# Editing a minibinder against a DUF4139 domain-containing protein

The binder covered a patch of strands and adjoining loops on the DUF4139 domain-containing protein from a Deltaproteobacteria bacterium. The patch combined a largely nonpolar, proline-rich stretch with a short glycine-containing turn and several charged side chains.

All structures and outcomes here were computational predictions, not measurements. Each effect on binding was computed from how a structure prediction model rated the interface.

Target sequence: MFGLFRKTPKLEARFEPRVAVGRELAREVQVAGELTLRNAGRDTELTDLELVLVAGSTRRIDLALPDEWRGSVRVPAGGELRQTVDWTVKLAAPMRASSAEIQVNTTEGGKRRPLAMTPPFPLGNE

Starting binder sequence: SAARRRRLRRLHRRIFQVREELEEESGGEEYYDEDGDGSVPVANASPEIRRLLRRLVRLRRRYWRVAQ

Predicted structure:
Amino acid sequence: MFGLFRKTPKLEARFEPRVAVGRELAREVQVAGELTLRNAGRDTELTDLELVLVAGSTRRIDLALPDEWRGSVRVPAGGELRQTVDWTVKLAAPMRASSAEIQVNTTEGGKRRPLAMTPPFPLGNE
Amino acid sequence: SAARRRRLRRLHRRIFQVREELEEESGGEEYYDEDGDGSVPVANASPEIRRLLRRLVRLRRRYWRVAQ
Repeated sequence: MFGLFRKTPKLEARFEPRVAVGRELAREVQVAGELTLRNAGRDTELTDLELVLVAGSTRRIDLALPDEWRGSVRVPAGGELRQTVDWTVKLAAPMRASSAEIQVNTTEGGKRRPLAMTPPFPLGNE
Repeated sequence: SAARRRRLRRLHRRIFQVREELEEESGGEEYYDEDGDGSVPVANASPEIRRLLRRLVRLRRRYWRVAQ
């Protein structure tokens, strides 16, 4: 496909965990805390956002998108989206990762494209 | 320390860059190991995609070692 290249927004993600733990016997993971998505670039519009917990290197766990982030969200230059989150996700298979990241993607146009990712944070084991 | 924080930021940036390259090279396909629900198993990935996945593992491992 020729022609259209979208500028990637200059976004920085940060997560301040209050709880980040995998529970092997219950086969669940809980991640709760403050998620911040900061726009270090020009005024931007973010569409079709997706949040994914990446545990270890390859384990992807879909996270429920806050209602405020659904559809199209405008973030002015220097602005930020800040959200308190509390996810508990049941797992089909046990997980033994000691760290995780939250990846922010867009699925605009039907193709997933990463926009930002938090630094890794520790994931406890209960 | 300030030097350690700088090193962690650099590693984080490289990890993100590798994930961006992986997305671009794969055309948006998700790859999975034995624990995931991705569209394509890693064994079926191209040599280039497998190289990117291995690099990602090494970078994350290094990040954690520095973060200790």

The 68-residue binder had two helices joined by a long loop. Helix 1 lay along target residues R112 to P119, while helix 2 reached target G56, S99, E101, P120 and P122. Each mutant was compared with the template it was made from, meaning the best design so far.

## 1. D35→Q/W64→P

In the starting binder, loop residue D35 grazed target R59, and W64 on helix 2 rested against target S99 and P122. The mutant ranked about level with the template, which was kept. Q35 brushed target R96 and S98, P64 had no lasting contact, and the binder shifted. New salt bridges from binder R5 and R9 to target E12 may have offset the lost tryptophan packing.

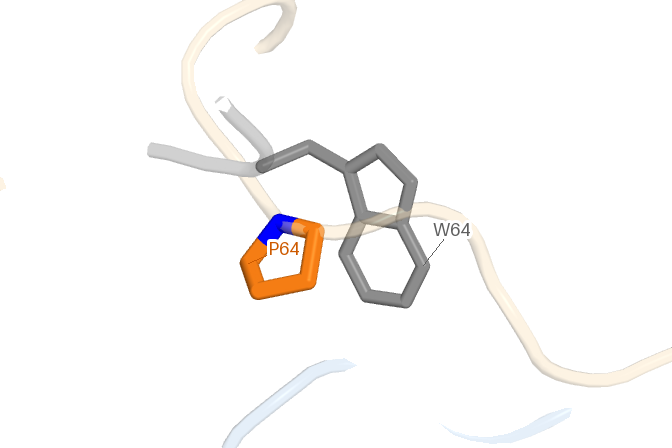
W64→P is shown with the old binder laid onto the new pose, the old side chain gray and the new one orange; target residues, blue in close-ups, were too distant to draw here. Here and below, any dashes link polar atoms that lie close in one sampled model; the discussion ignores those that don't recur across predictions.

## 2. F16→V/G27→R

F16 on helix 1 covered target P114, L115, A116 and M117, whereas G27 in the loop had no regular partner. Predicted binding was essentially unchanged, and neither edit was retained. V16 only skimmed target M117, R27 found no partner, and binder I15 moved from target M117 to P120. The contacts did not explain why losing the ring cost so little.

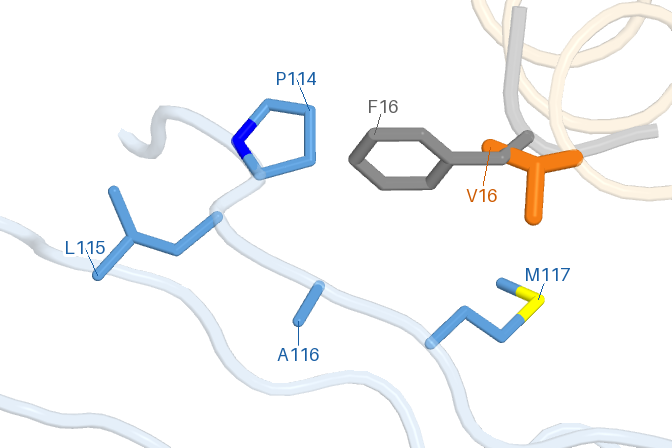
F16→V is shown beside target P114, L115, A116 and M117.

## 3. R14→Q/F16→R

Both edits fell on helix 1, where R14 made no stable target contact and F16 lay across target P114 to M117. This mutant ranked lower and was dropped. The model could not place it with confidence. A charged arginine probably suited the nonpolar patch poorly, although the two edits were not separated.

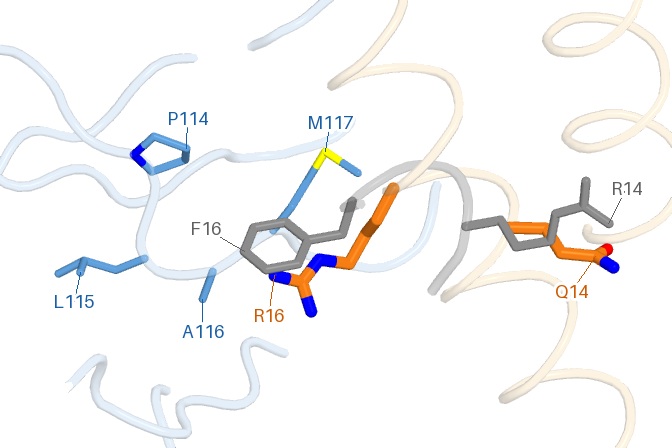
F16→R and R14→Q are shown with target P114, L115, A116 and M117.

## 4. E23→P/G28→D

E23 on helix 1 leaned on target R112 and P114, and loop residue G28 just reached target R112. The ranking hardly moved, so the template stayed. In a shifted pose, P23 grazed target R60 and D28 made no persistent contact. Binder E24 now lay against target R112, perhaps standing in for E23.

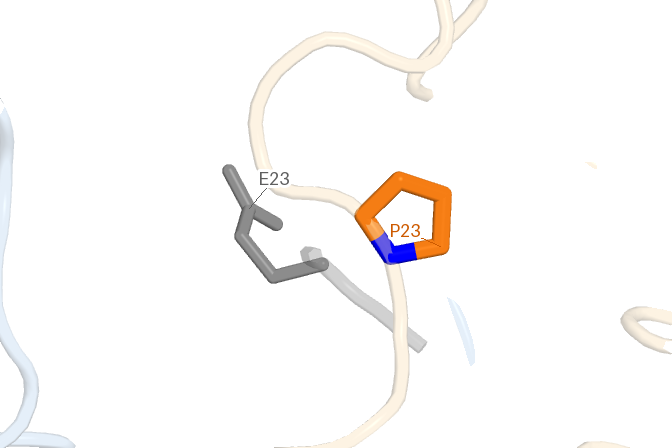
E23→P is shown with the old binder laid onto the new pose and no target residue near enough to draw.

## 5. E23→Y

This edit replaced only the helix 1 glutamate that lay against target R112 and P114. It was predicted to boost binding greatly, and the mutant became the template. Y23 stretched along target K111, R112, R113 and P114 and hydrogen-bonded to target E108. Binder E24 and E29 gained salt bridges to target R113 and K111, respectively, and binder Y31 gained a backbone hydrogen bond to target R60. Binder R19 lost its bond to target S57.

The broad ring probably suited the proline and the long hydrocarbon stems of the basic residues, while its hydroxyl could still reach a polar partner.

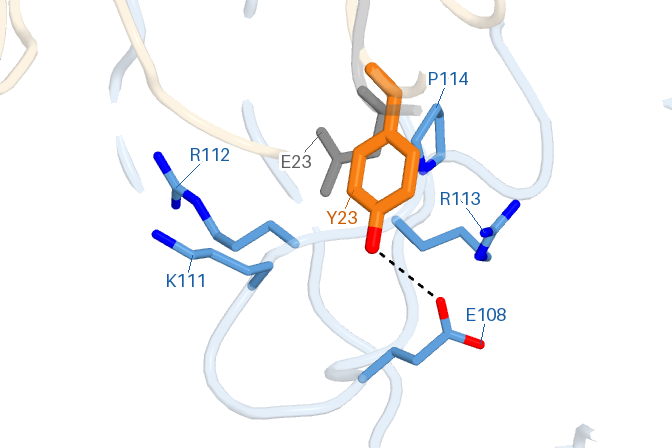
E23→Y is shown among target E108, K111, R112, R113 and P114.

## 6. Y31→K

Y31 in the binder loop made a backbone hydrogen bond to target R60. With lysine there, the design was less likely to bind, by the model, and was set aside. K31 held no steady contact, and neighbouring E29 and E30 lost salt bridges to target K111 and R112. A positive charge near these basic residues may have displaced the loop.

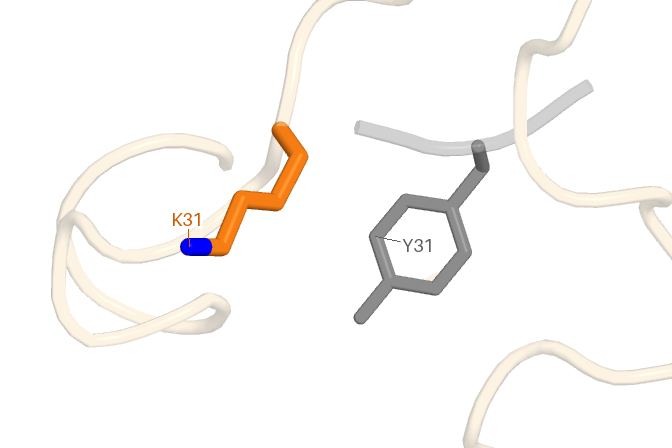
Y31→K is shown with the old binder overlaid on the new pose and no target residue within drawing range.

## 7. Y23→Q

On helix 1, Y23 spanned target K111 to P114 and bonded to target E108. The glutamine mutant ranked worse, so tyrosine stayed. Q23 merely brushed target R112, the pose shifted, and binder E24, E29 and E30 each lost a salt bridge. A flexible amide apparently could not replace the ring's packing surface, despite its ability to form hydrogen bonds.

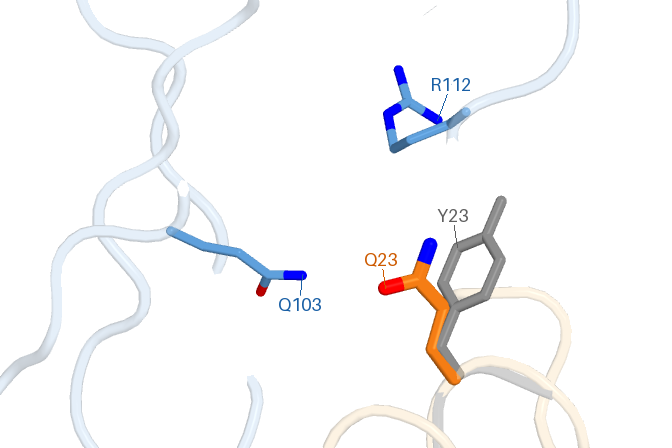
Y23→Q is shown near target Q103 and R112, with the old binder laid onto the new pose.

## 8. Y23→A/D35→S

Binder Y23 contacted target E108 and K111 to P114, while loop residue D35 had a backbone hydrogen bond to target R59. Together the edits were predicted to diminish binding, and both were discarded. A23 and S35 made only glancing contact with target P114 and R96, respectively. The salt bridges lost in mutant 7 disappeared again, suggesting that the tyrosine helped position its neighbours, though D35→S may have contributed.

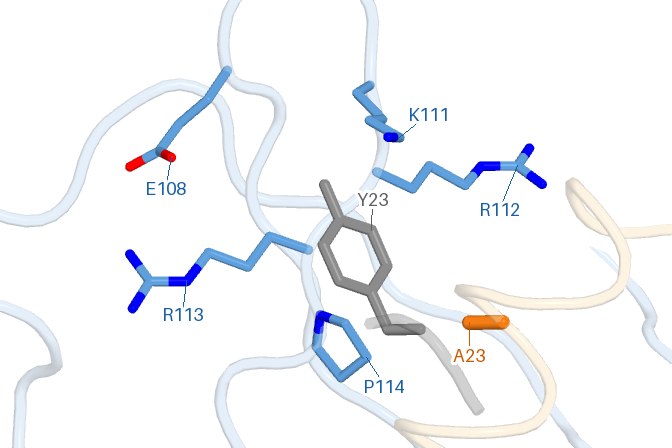
Y23→A is shown with target E108 and K111 to P114.

## 9. E30→S/L56→V

Loop residue E30 lay against target R60 and formed salt bridges with it and target R112; L56 on helix 2 grazed target S57. The mutant ranked much like the template and did not replace it. S30 scarcely reached target R60, but binder V56, L53 and D37 settled against target S57, T58 and R59, respectively. That packing may have balanced the lost charge pairs.

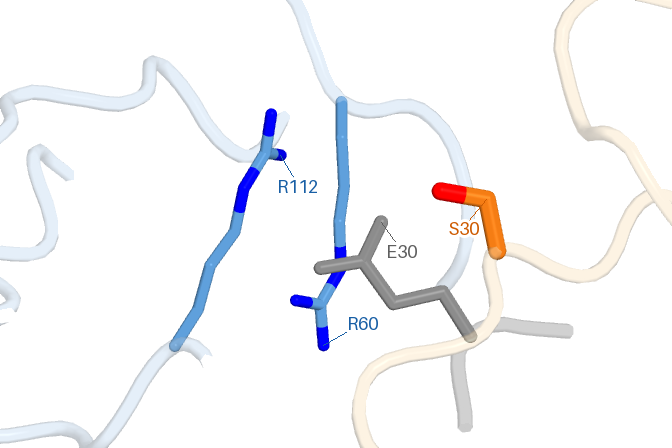
E30→S is shown beside target R60 and R112.

## 10. E30→D

The loop glutamate that paired with target R60 and R112 was shortened by one carbon. The result ranked lower, leaving the template in place. D30 kept target R60 but lost R112, and binder Y31 and D33 lost contacts with target R60 and T58. Holding a salt bridge with a shorter side chain may have pulled the loop out of position, a constraint that serine would not have imposed.

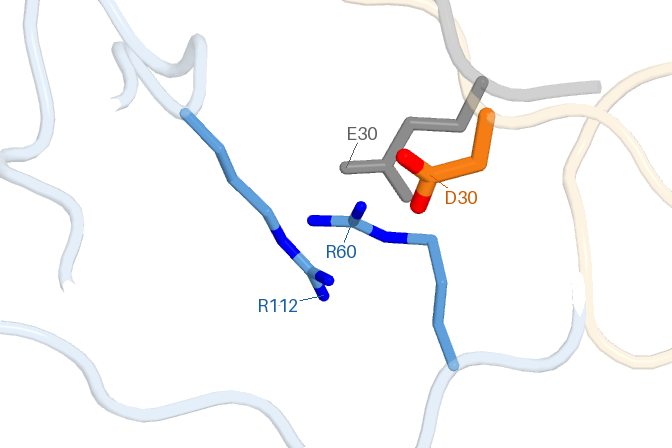
E30→D is shown with target R60 and R112.

## 11. F16→R/E24→D

On helix 1, F16 covered target P114 to M117, and E24 formed a salt bridge with target R113. By the model, this mutant was far less likely to bind, and it was rejected. No reliable pose emerged. As in mutant 3, arginine facing the nonpolar patch was a plausible cause, but it was never tested alone.

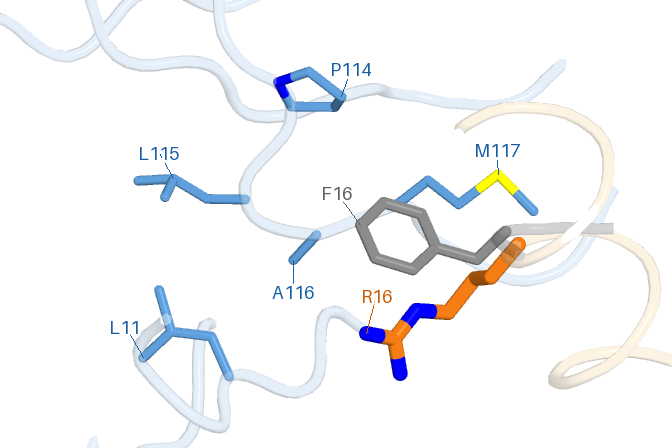
F16→R is shown with target L11 and P114 to M117.

## 12. H12→I/G36→L

H12 on helix 1 hydrogen-bonded to the backbone of target M117 and lay against M117, T118 and P119. G36 in the loop lightly touched target T58 and R59. The pair ranked worse and was not carried forward. I12 still met target M117 and P119, without the hydrogen bond, and L36 grazed target R96. The pose shifted, and binder Y23 lost several partners. Either the missing polar anchor or a less flexible loop could have been responsible.

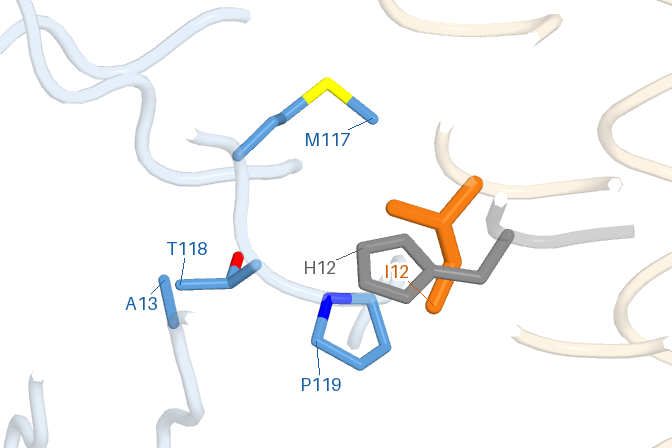
H12→I is shown near target A13, M117, T118 and P119.

## 13. Y31→N/R60→S

Loop residue Y31 had a backbone hydrogen bond to target R60. The binder's own R60, on helix 2, touched target G56, hydrogen-bonded to S99 and formed a salt bridge with E101. These edits were predicted to diminish binding sharply, and the template stood. N31 had no stable contact, S60 only brushed target S57, and binder E30 lost its hold on target R60. Loosening the loop and helix 2 together probably accounted for the large drop.

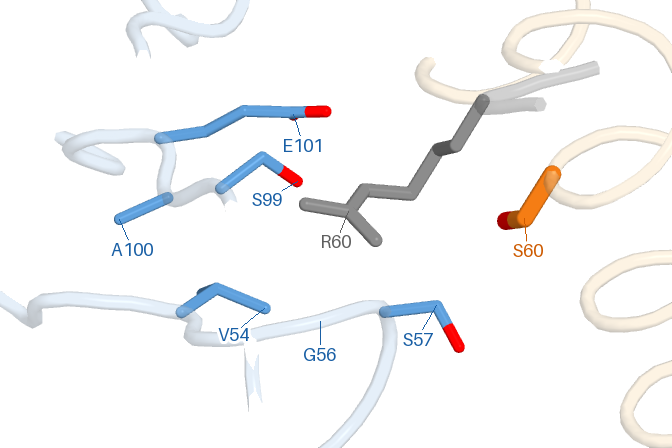
Binder R60→S is shown with target V54, G56, S57, S99, A100 and E101.

## 14. L53→I/R60→Q

On helix 2, L53 skimmed target S57 and T58, while binder R60 engaged target G56, S99 and E101. This mutant ranked higher and became the template. I53 sat against target T58, and Q60 hydrogen-bonded to the backbone of target G56. As the pose shifted, binder R19 bonded to the backbone of target S57 and binder E20 to target Q103, while Y23 gave up target E108, R113 and P114.

A closer fit around the target's turn may have outweighed the lost salt bridge, with glutamine reaching a backbone partner that serine had not. Neither edit could be credited alone.

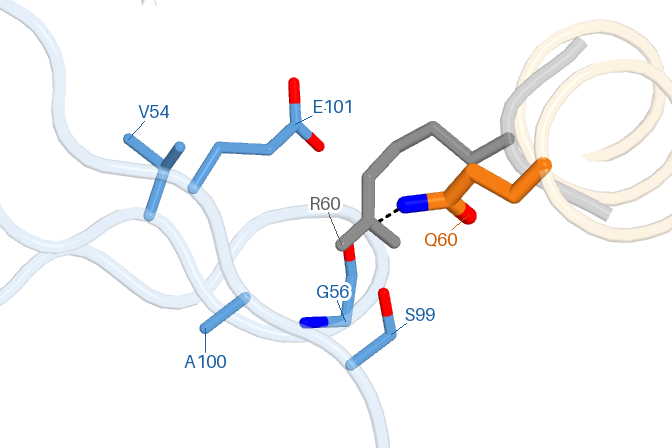
Binder R60→Q is shown with target V54, G56, S99, A100 and E101.

## 15. R62→A/W64→H

Further along helix 2, R62 had no regular target partner, and W64 rested on target S99, P120, F121 and P122. The edits were predicted to boost binding, and both entered the template. A62 remained free of the target, while H64 kept the packing on P120 to P122 and added a hydrogen bond to S99. Binder I15 gained contacts with target M117 and P120, and I53 with target S57. Histidine's small polar ring plausibly matched this mixed surface, although helix-favoring alanine may also have helped.

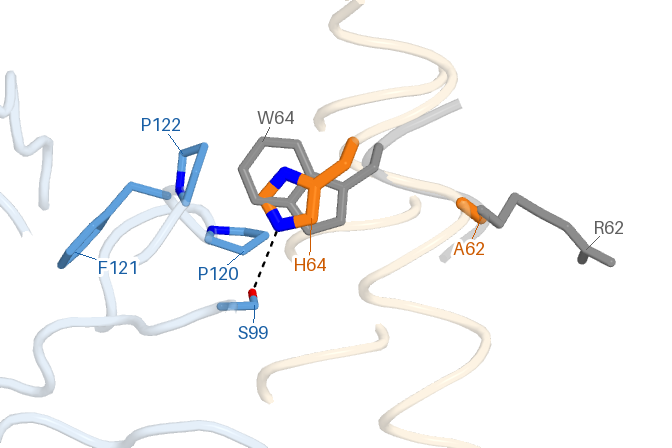
W64→H and R62→A are shown with target S99, P120, F121 and P122.

## 16. F16→V/E20→L

F16 on helix 1 covered target P114, A116 and M117. One turn along, E20 hydrogen-bonded to target Q103, paired with R112 and touched P114. The mutant ranked worse, and the template was kept. Neither new side chain maintained a target contact, and binder H12 and I15 lost their packing against target M117. Since F16→V had been tolerated in mutant 2, the loss of E20 was a likely contributor, though the template had changed in between.

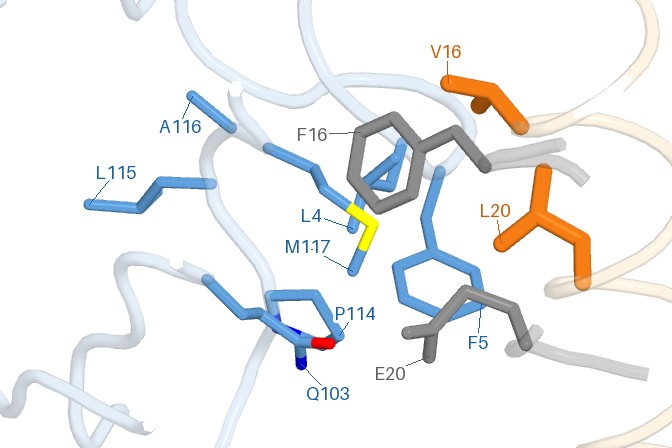
F16→V and E20→L are shown with target L4, F5, Q103 and P114 to M117.

## The resulting design

Mutant 15 was the best overall and ranked far higher than the start. It carried E23→Y/L53→I/R60→Q/R62→A/W64→H, and its interface was predicted with confidence.

Final binder sequence: SAARRRRLRRLHRRIFQVREELYEESGGEEYYDEDGDGSVPVANASPEIRRLIRRLVRLQRAYHRVAQ

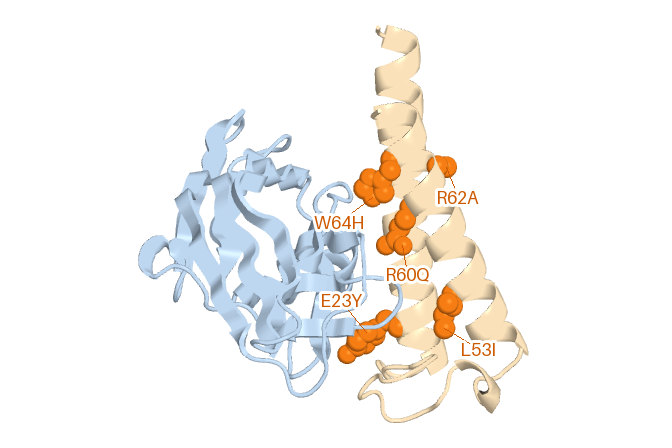
The final complex is shown with the target pale blue, the binder pale orange and the side chains that differ from the start as orange spheres.

## What the target wanted from a binder

The clearest preference in the predictions was for tyrosine at binder position 23, the only gain traced to a single edit; its ring ended up against target R60 and R112. Elsewhere on helix 1, the favored design covered target P114 to P120 with nonpolar I15 and F16 and a backbone-bonding H12. Binder R19 and E20 supplied opposite charges for target E101 and R112.

On helix 2, the predictions favored a branched nonpolar residue at 53 against target S57 and T58, an amide at 60 bonding to target G56 and E101, and a polar ring at 64 beside target S99 and P120 to P122. All of these came from paired edits. In the loop, binder E30 and Y31 held target T58 to R60.

The predictions disfavored glutamine at binder position 23, aspartate at 30 and lysine at 31. Less certainly, because other edits accompanied them, they also argued against arginine at 16, isoleucine at 12, leucine at 20, alanine at 23, asparagine at 31 and serine at 60.